Interviewer: Which residue stands out at this site on bacterial adenylyl-sulfate kinase?

Designer: A loop leucine, a greasy foothold flanked by a glycine and a nearby arginine. All the structures and binding outcomes here come from computed models of the complex, and none is measured.

Interviewer: The target sequence is: MTAGQYDTVWLTGLSGAGKSSIADALARQLKEQGCAVAVLDGDQLRHGLNRDLGFTPQDRHENIRRTAEVARLMNGAGLTVIAAFISPYRADRAMAAAIIGAAHFIEVHVSTPLAVCEARDPKGLYEKARAGKLAQFTGVSAPYEAPLAAALTLDTGTLALDESVERICRYLRQRP

The starting design, a 64-residue minibinder and our first baseline, is: RRRRARRFARVFVRAAKLFPGEGSRRFFFDLFRLFFDIFSRFVDDPDDRRDFRRFFRRFRRRFR

Co-folded model of the target and the binder:
């Protein structure tokens, strides 16, 4: 019954930066606090709603547009949304903010450096991209445009997972 | 208190109206599955599960 406080936490950053780990841990913590929470994960949506989309700039744009529309409707239904998407282009994140509503869009830059992400290489994707076996891989053969004014910037190379989650939770509690 | 199946139905109908140009049967089933999966996580009640399934069957007939 809490009106007007349903927001989207939008995690942006490189593959391997820690977005999914933060999203899962944050969702768990918010659920323990009694919040209704939905997680929208880029890889998961590409196996369902977004399975028709590749990695061209046009397809990345549409991936973000669909996700933002879903997030807006879920916010309006009383769900906090956590979106975990590379979302490499500033224009696409700005579009997402416009769709969701700027007052409800919380941009979190998971700023973990490329070298750290590549050293982790959790699914071997950086190795394949460096070998030329993956086209349009963000951070290797496609650009990532860092946010200019994110609400939070979190480097998982220096921050523990629980500290990253606590900073997001603190931000959510202290909103006007 | 309020059944989550009713909230699901309202939200899903709004979502379907936002994507009219995406109108393939496959796209709408993927959209339905996404919403169903998310909302069903907040449903313990067998009556709500039954209502979700009933809504799905009505929706499916609408897009035959």
């Amino acid at each position: 019954m809490t009106a007007g406080q349903y927001d989207t936490v939008w995690l942006t950053g490189l593959s391997g930066a820690g977005k999914s780990s933060i999203a899962d841990a944050l969702a768990r913590q918010l659920k323990e606090q009694g919040c209704a929470v939905a997680v929208l994960d880029g890889d998961q949506l590409r196996h369902g709603l977004n399975r028709d989309l590749g990695f061209t700039p046009q397809d990345r744009h549409e991936n973000i547009r669909r996700t933002a529309e879903v997030a807006r409707l879920m916010n309006g239904a009383g769900l906090t949304v956590i979106a975990a998407f590379i979302s490499p282009y500033r224009a696409d994140r700005a579009m997402a903010a416009a769709i969701i509503g700027a007052a409800h869009f919380i941009e979190v830059h998971v700023s973990t450096p490329l070298a750290v992400c590549e050293a982790r290489d959790p699914k071997g994707l950086y190795e394949k991209a460096r070998a030329g076996k993956l086209a349009q891989f963000t951070g290797v053969s496609a650009p990532y445009e860092a946010p200019l004014a994110a609400a939070l910037t979190l480097d998982t190379g220096t921050l523990a997972l629980d500290e990253s989650v606590e900073r997001i939770c603190r931000y959510l509690r202290q909103r006007p | 208190r309020r059944r989550r199946a009713r909230r699901f139905a309202r939200v899903f109908v709004r979502a379907a109206k936002l994507f009219p140009g995406e109108g393939s049967r496959r796209f709408f089933f993927d959209l339905f599955r996404l919403f169903f999966d998310i909302f069903s996580r907040f449903v313990d009640d067998p009556d709500d599960r039954r209502d979700f399934r009933r809504f799905f069957r009505r929706f499916r007939r609408r897009f035959r």

How do they meet?

Designer: The binder's first helix lies against target L73 and A77. Its second runs from that leucine, target L49, past M74 to L79. Between the helices, binder E22 pairs with target R65 and R66.

Interviewer: In the first round, which way does D30I shift predicted affinity?

Designer: Downward. Binder D30, in the second helix, rests against target G48 and L49 and forms a salt bridge with R51. Isoleucine cannot supply that charge pairing, and the model finds no reliable placement for the variant.

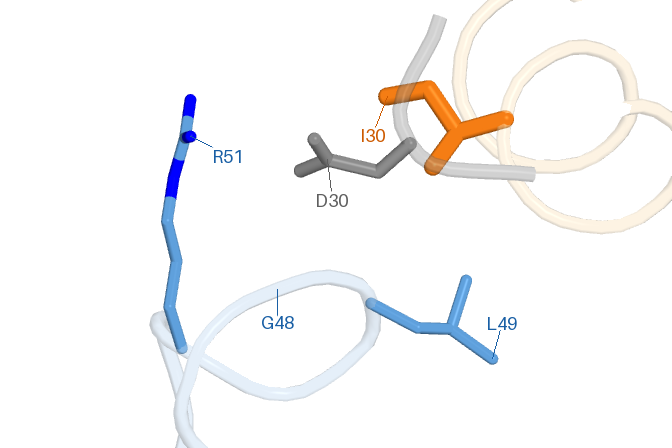
D30I near target G48, L49 and R51, with the old side chain gray, the new one orange and target residues blue. These views use one predicted model apiece and draw its polar contacts as dashes; some don't hold up in repeat predictions, and the text doesn't count them.

Interviewer: What does F39L do to affinity?

Designer: It reduces it, in the prediction. Binder F39, further along that helix, leans on target L79. With leucine the docking becomes uncertain. Both side chains are hydrophobic, so the ring's reach or breadth probably matters.

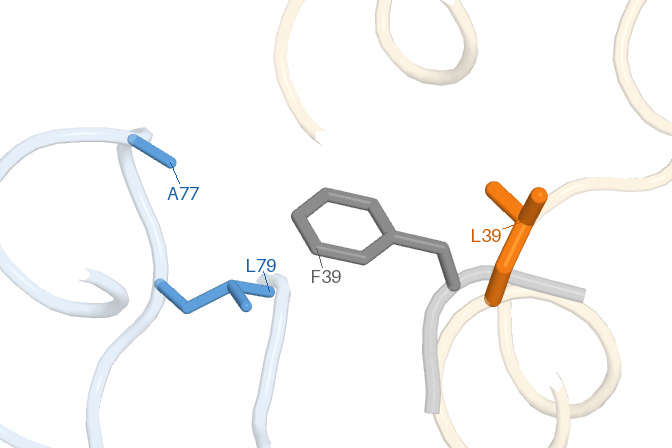
F39L beside target A77 and L79.

Interviewer: Does the D30Y variant bind more tightly than the baseline?

Designer: No, less tightly, the model suggests. Tyrosine can form hydrogen bonds, but it is bulky and neutral, a poor substitute for the carboxylate facing target R51. No dependable arrangement emerges.

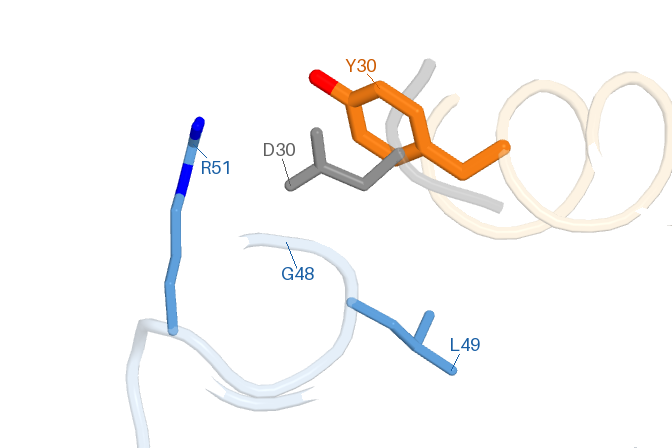
D30Y with target G48, L49 and R51.

Interviewer: Would you estimate that I38R strengthens, weakens or preserves binding?

Designer: Weakens it, by this estimate. Binder I38, in the second helix, nestles against target A38 and M74. Arginine leaves the complex poorly defined, plausibly because it brings a charge into a nonpolar patch.

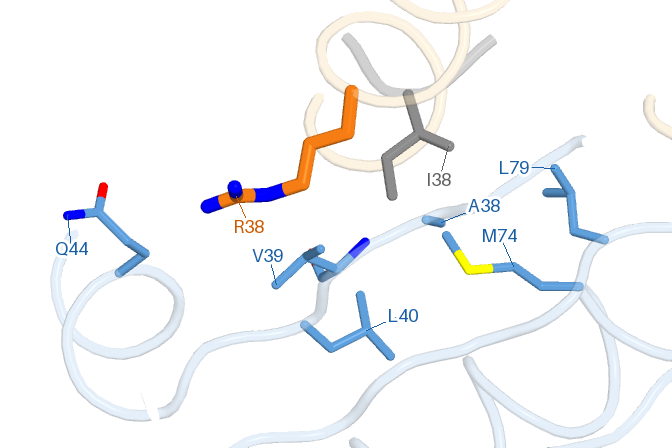
I38R among target A38, L40, M74 and neighboring residues.

Interviewer: In which direction does R14E move affinity?

Designer: Neither; predicted affinity is about unchanged, and R14 stays. This first-helix arginine only grazes target L73, while glutamate settles against it. Elsewhere, binder F39 loses touch with target L79, and binder E22 moves away from the like-charged target E62. Those shifts may offset each other.

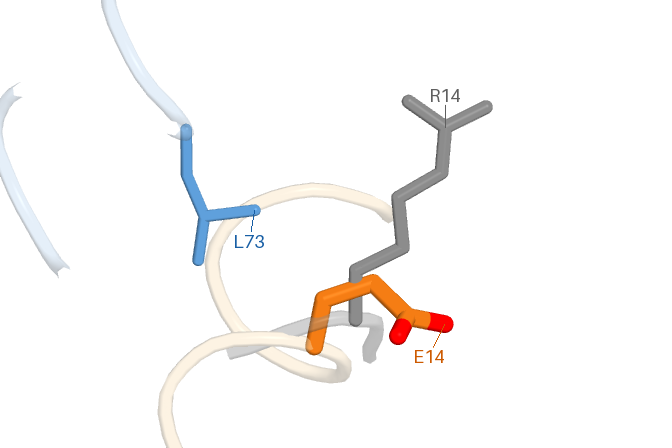
R14E next to target L73.

Interviewer: What is the effect of D30G?

Designer: It lowers expected affinity, and the binder's position becomes uncertain. Glycine removes the side chain that meets target L49 and R51, and can loosen a helix too. Since small and large replacements both lose, the missing charge is the likeliest common cause.

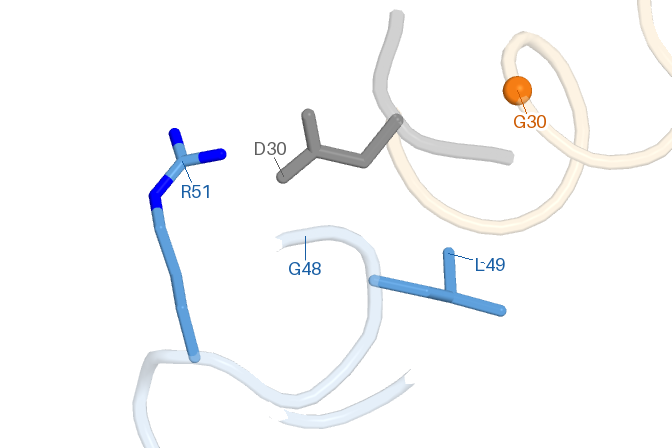
D30G alongside target G48, L49 and R51.

Interviewer: Does F8Y give tighter binding than the baseline?

Designer: Yes, much tighter as modeled, and it becomes the new baseline. Binder F8, in the first helix, has no consistent contact with the target. Tyrosine lies against target A77, and binder F39 now reaches A77 as well. The mutation adds only a hydroxyl, with no hydrogen bond to the target evident, so I infer that it helps seat both helices there.

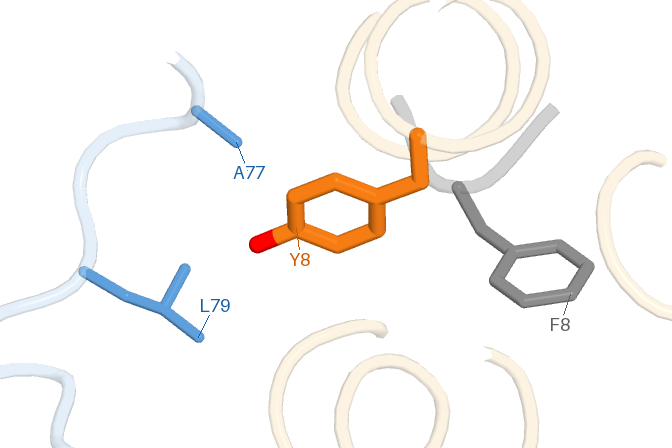
F8Y near target A77 and L79.

Interviewer: What is your estimate for L31K: stronger, weaker or the same?

Designer: Far weaker, by this estimate. Binder L31, in the second helix, makes a leucine-to-leucine contact with target L49. Lysine would put a positive charge against that greasy surface, and the model cannot place the variant with confidence.

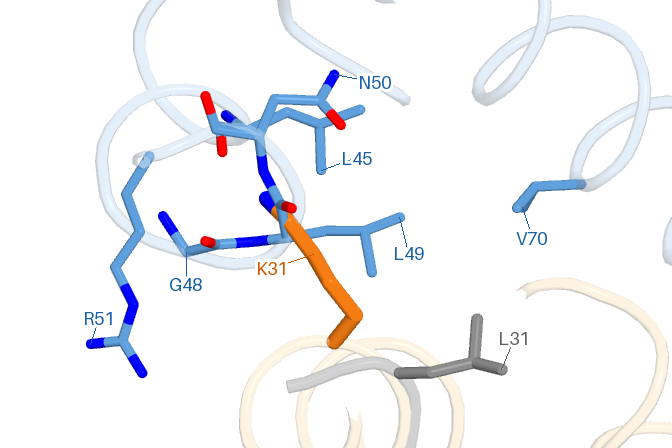
L31K, laid onto the earlier design's pose, with target L45, L49, R51, V70 and nearby residues.

Interviewer: Which way does L31P push affinity?

Designer: Sharply downward in the prediction, again without a trustworthy docking. Proline lacks leucine's reach toward target L49 and interrupts a helix's backbone hydrogen bonds. Both replacements at this position suggest that the leucine contact matters.

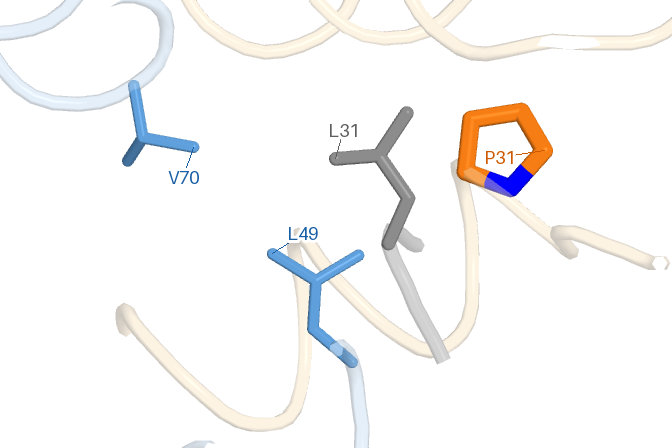
L31P beside target L49 and V70.

Interviewer: What happens to affinity with F27S?

Designer: It is predicted to fall steeply. Binder F27, early in the second helix, spans target L49 and R66. An aromatic ring suits both a leucine and the long side chain of an arginine. Serine is presumably too small and polar to cover either, and the binding mode is left unresolved.

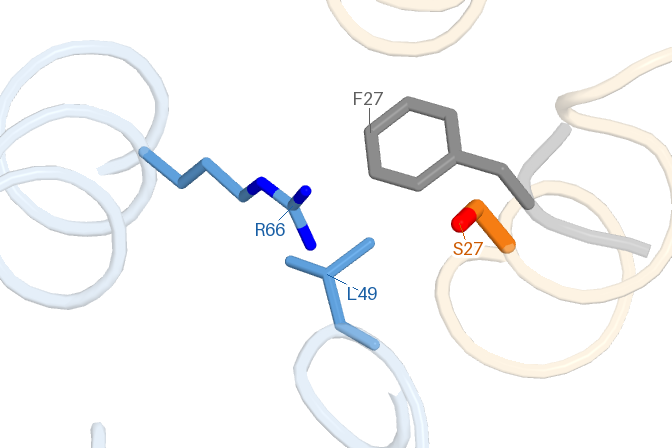
F27S with target L49 and R66.

Interviewer: Does the F42V variant hold on more tightly than the baseline?

Designer: No, about as tightly in the model, so F42 stays. This ring, late in the second helix, touches target A36 and L79; valine keeps only L79. Binder Y8 picks up L79, while binder R14 loses target L73 and binder F39 loses target A77. The interface seems able to adjust around a smaller residue here.

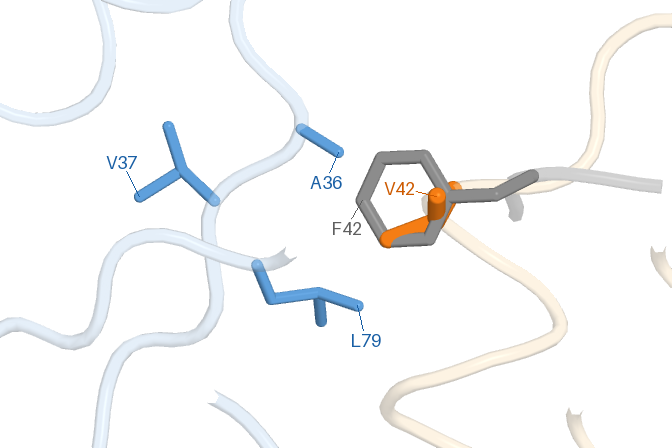
F42V near target A36, V37 and L79.

Interviewer: Would you expect Y8E to strengthen, weaken or preserve binding?

Designer: To weaken it greatly, by this estimate. The ring resting on target A77 gives way to a carboxylate, and no convincing complex results. Considering phenylalanine too, the position appears to favor a ring with a polar tip over either a bare ring or a charge.

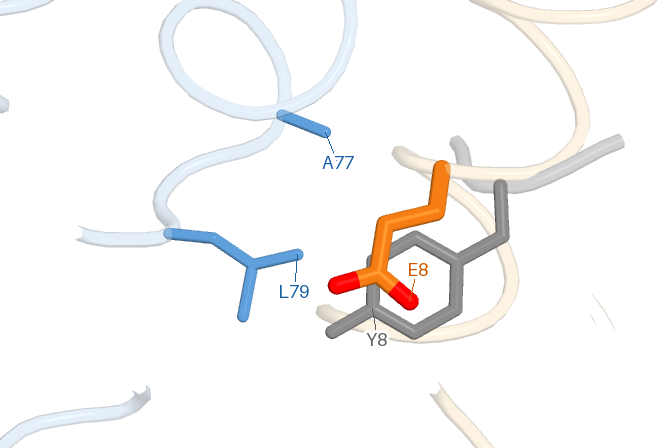
Y8E beside target A77 and L79.

Interviewer: Where does D30F take affinity?

Designer: Far downward, as computed against the baseline carrying F8Y. Phenylalanine might seem a good partner for target L49, but the variant has no secure placement. Like the other replacements for this aspartate, it forfeits the salt bridge to target R51.

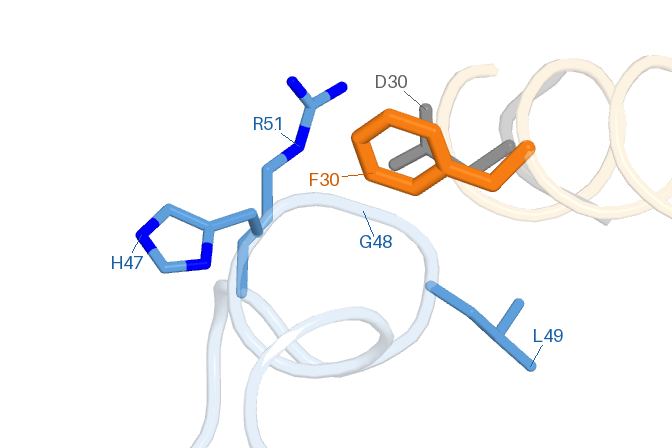
D30F, laid onto the earlier design's pose, with target H47, G48, L49 and R51.

Interviewer: What does A15N do to affinity?

Designer: It reduces it greatly in the prediction, leaving the docking in doubt. Binder A15, in the first helix, just brushes target L73, so the contacts alone don't explain a loss this large. Asparagine may be too big or polar for the space, and it favors helices less than alanine does.

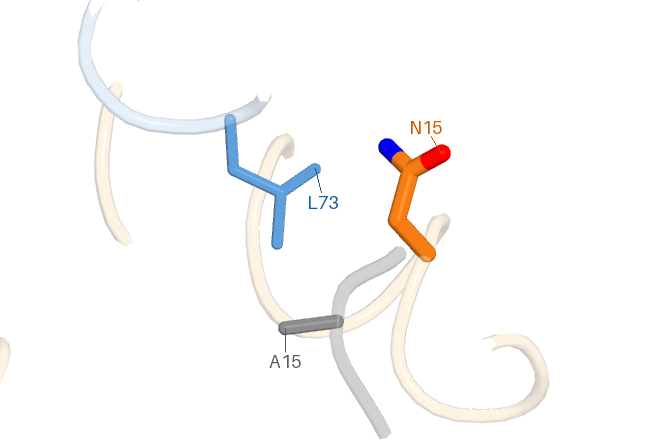
A15N next to target L73.

Interviewer: Is binding tighter with R41Q than with the baseline?

Designer: Yes, much tighter by prediction, and it joins F8Y in the baseline. Binder R41, in the second helix, sits close to target K31, positive against positive. Neutral glutamine forms a hydrogen bond with that lysine, so a likely repulsion becomes an attraction. Binder F42 also trades target L79 for K31, while binder Y8 gains L79.

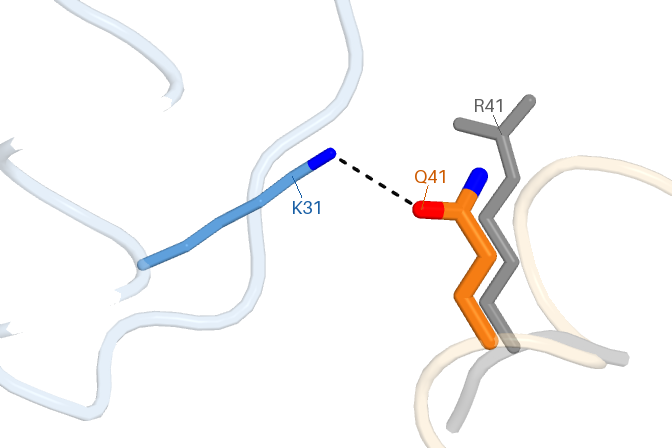
R41Q with target K31.

Interviewer: What is your best estimate for F42N: stronger, weaker or preserved?

Designer: Roughly preserved, by this estimate, so the baseline stands. Binder F42 now lies against target K31, A36 and V37. Asparagine keeps the A36 contact and hydrogen-bonds to K31 and the backbone of V37, while binder F39 gains target M74. These new interactions apparently compensate for the ring.

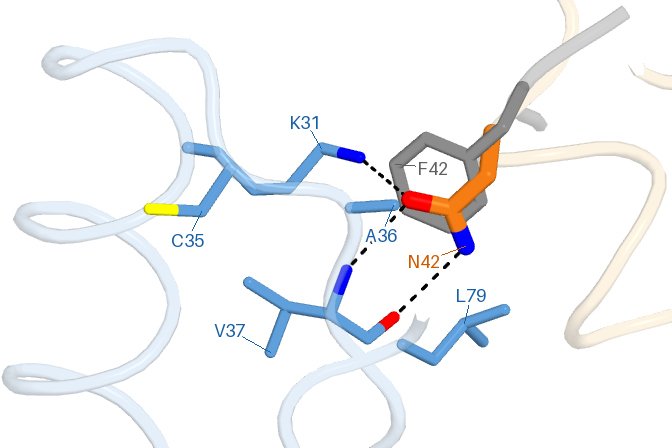
F42N among target K31, A36, V37 and their neighbors.

Interviewer: In which direction does V11T shift affinity?

Designer: Upward; affinity likely rises, and the mutation is kept. Binder V11, in the first helix, touches target L73 and A77, and so does threonine. It has much the same branched shape, with a hydroxyl replacing a methyl. The unchanged contacts don't account for the gain.

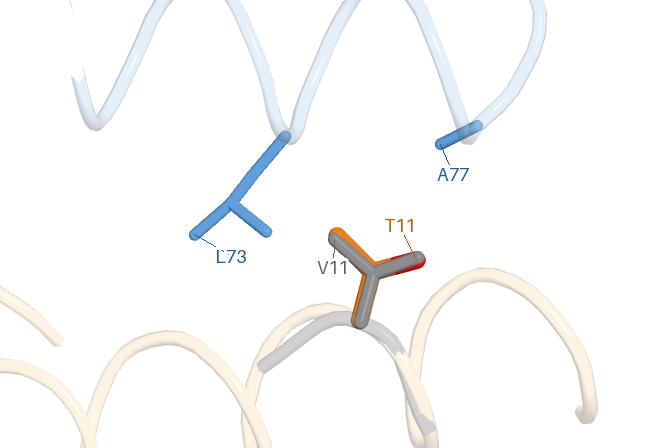
V11T beside target L73 and A77.

Interviewer: Which design comes out best overall?

Designer: The one carrying F8Y/V11T/R41Q. It is predicted to bind far better than the starting design, with a confidently modeled interface.

Its sequence is: RRRRARRYARTFVRAAKLFPGEGSRRFFFDLFRLFFDIFSQFVDDPDDRRDFRRFFRRFRRRFR

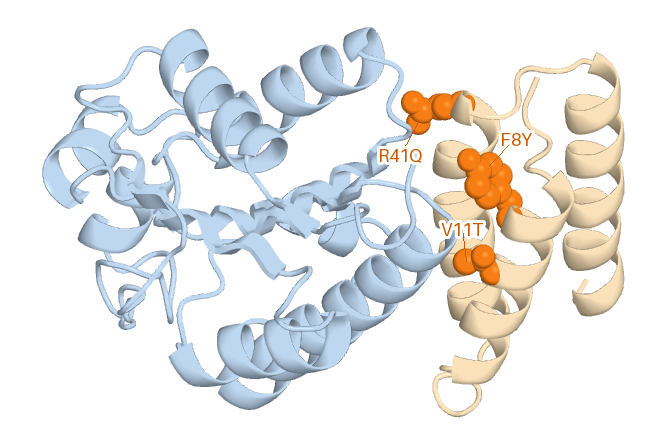
The whole final complex, with the target pale blue, the binder pale orange and the side chains at F8Y, V11T and R41Q as orange spheres.

Interviewer: What does this target want from a binder?

Designer: The predictions favor hydrophobic coverage with a few well-placed polar partners. Around target L49, that means an aromatic ring at binder position 27, leucine at 31, and aspartate at 30 to pair with target R51. Binder I38 suits target A38 and M74, while the rings of binder Y8 and F39 cover target A77 and L79. Near target L73, the models prefer threonine at binder 11 and a small alanine at 15. Opposite target K31, they favor a neutral hydrogen-bonding glutamine at binder 41.

Binder E22, L34 and F35 also make contacts, but their importance is untested. Binder positions 14 and 42 tolerate the replacements tried. The predictions argue against removing the charge at binder 30, shrinking the rings at 27 or 39, putting charges at 8, 31 or 38, placing proline at 31, or leaving a positive side chain facing target K31.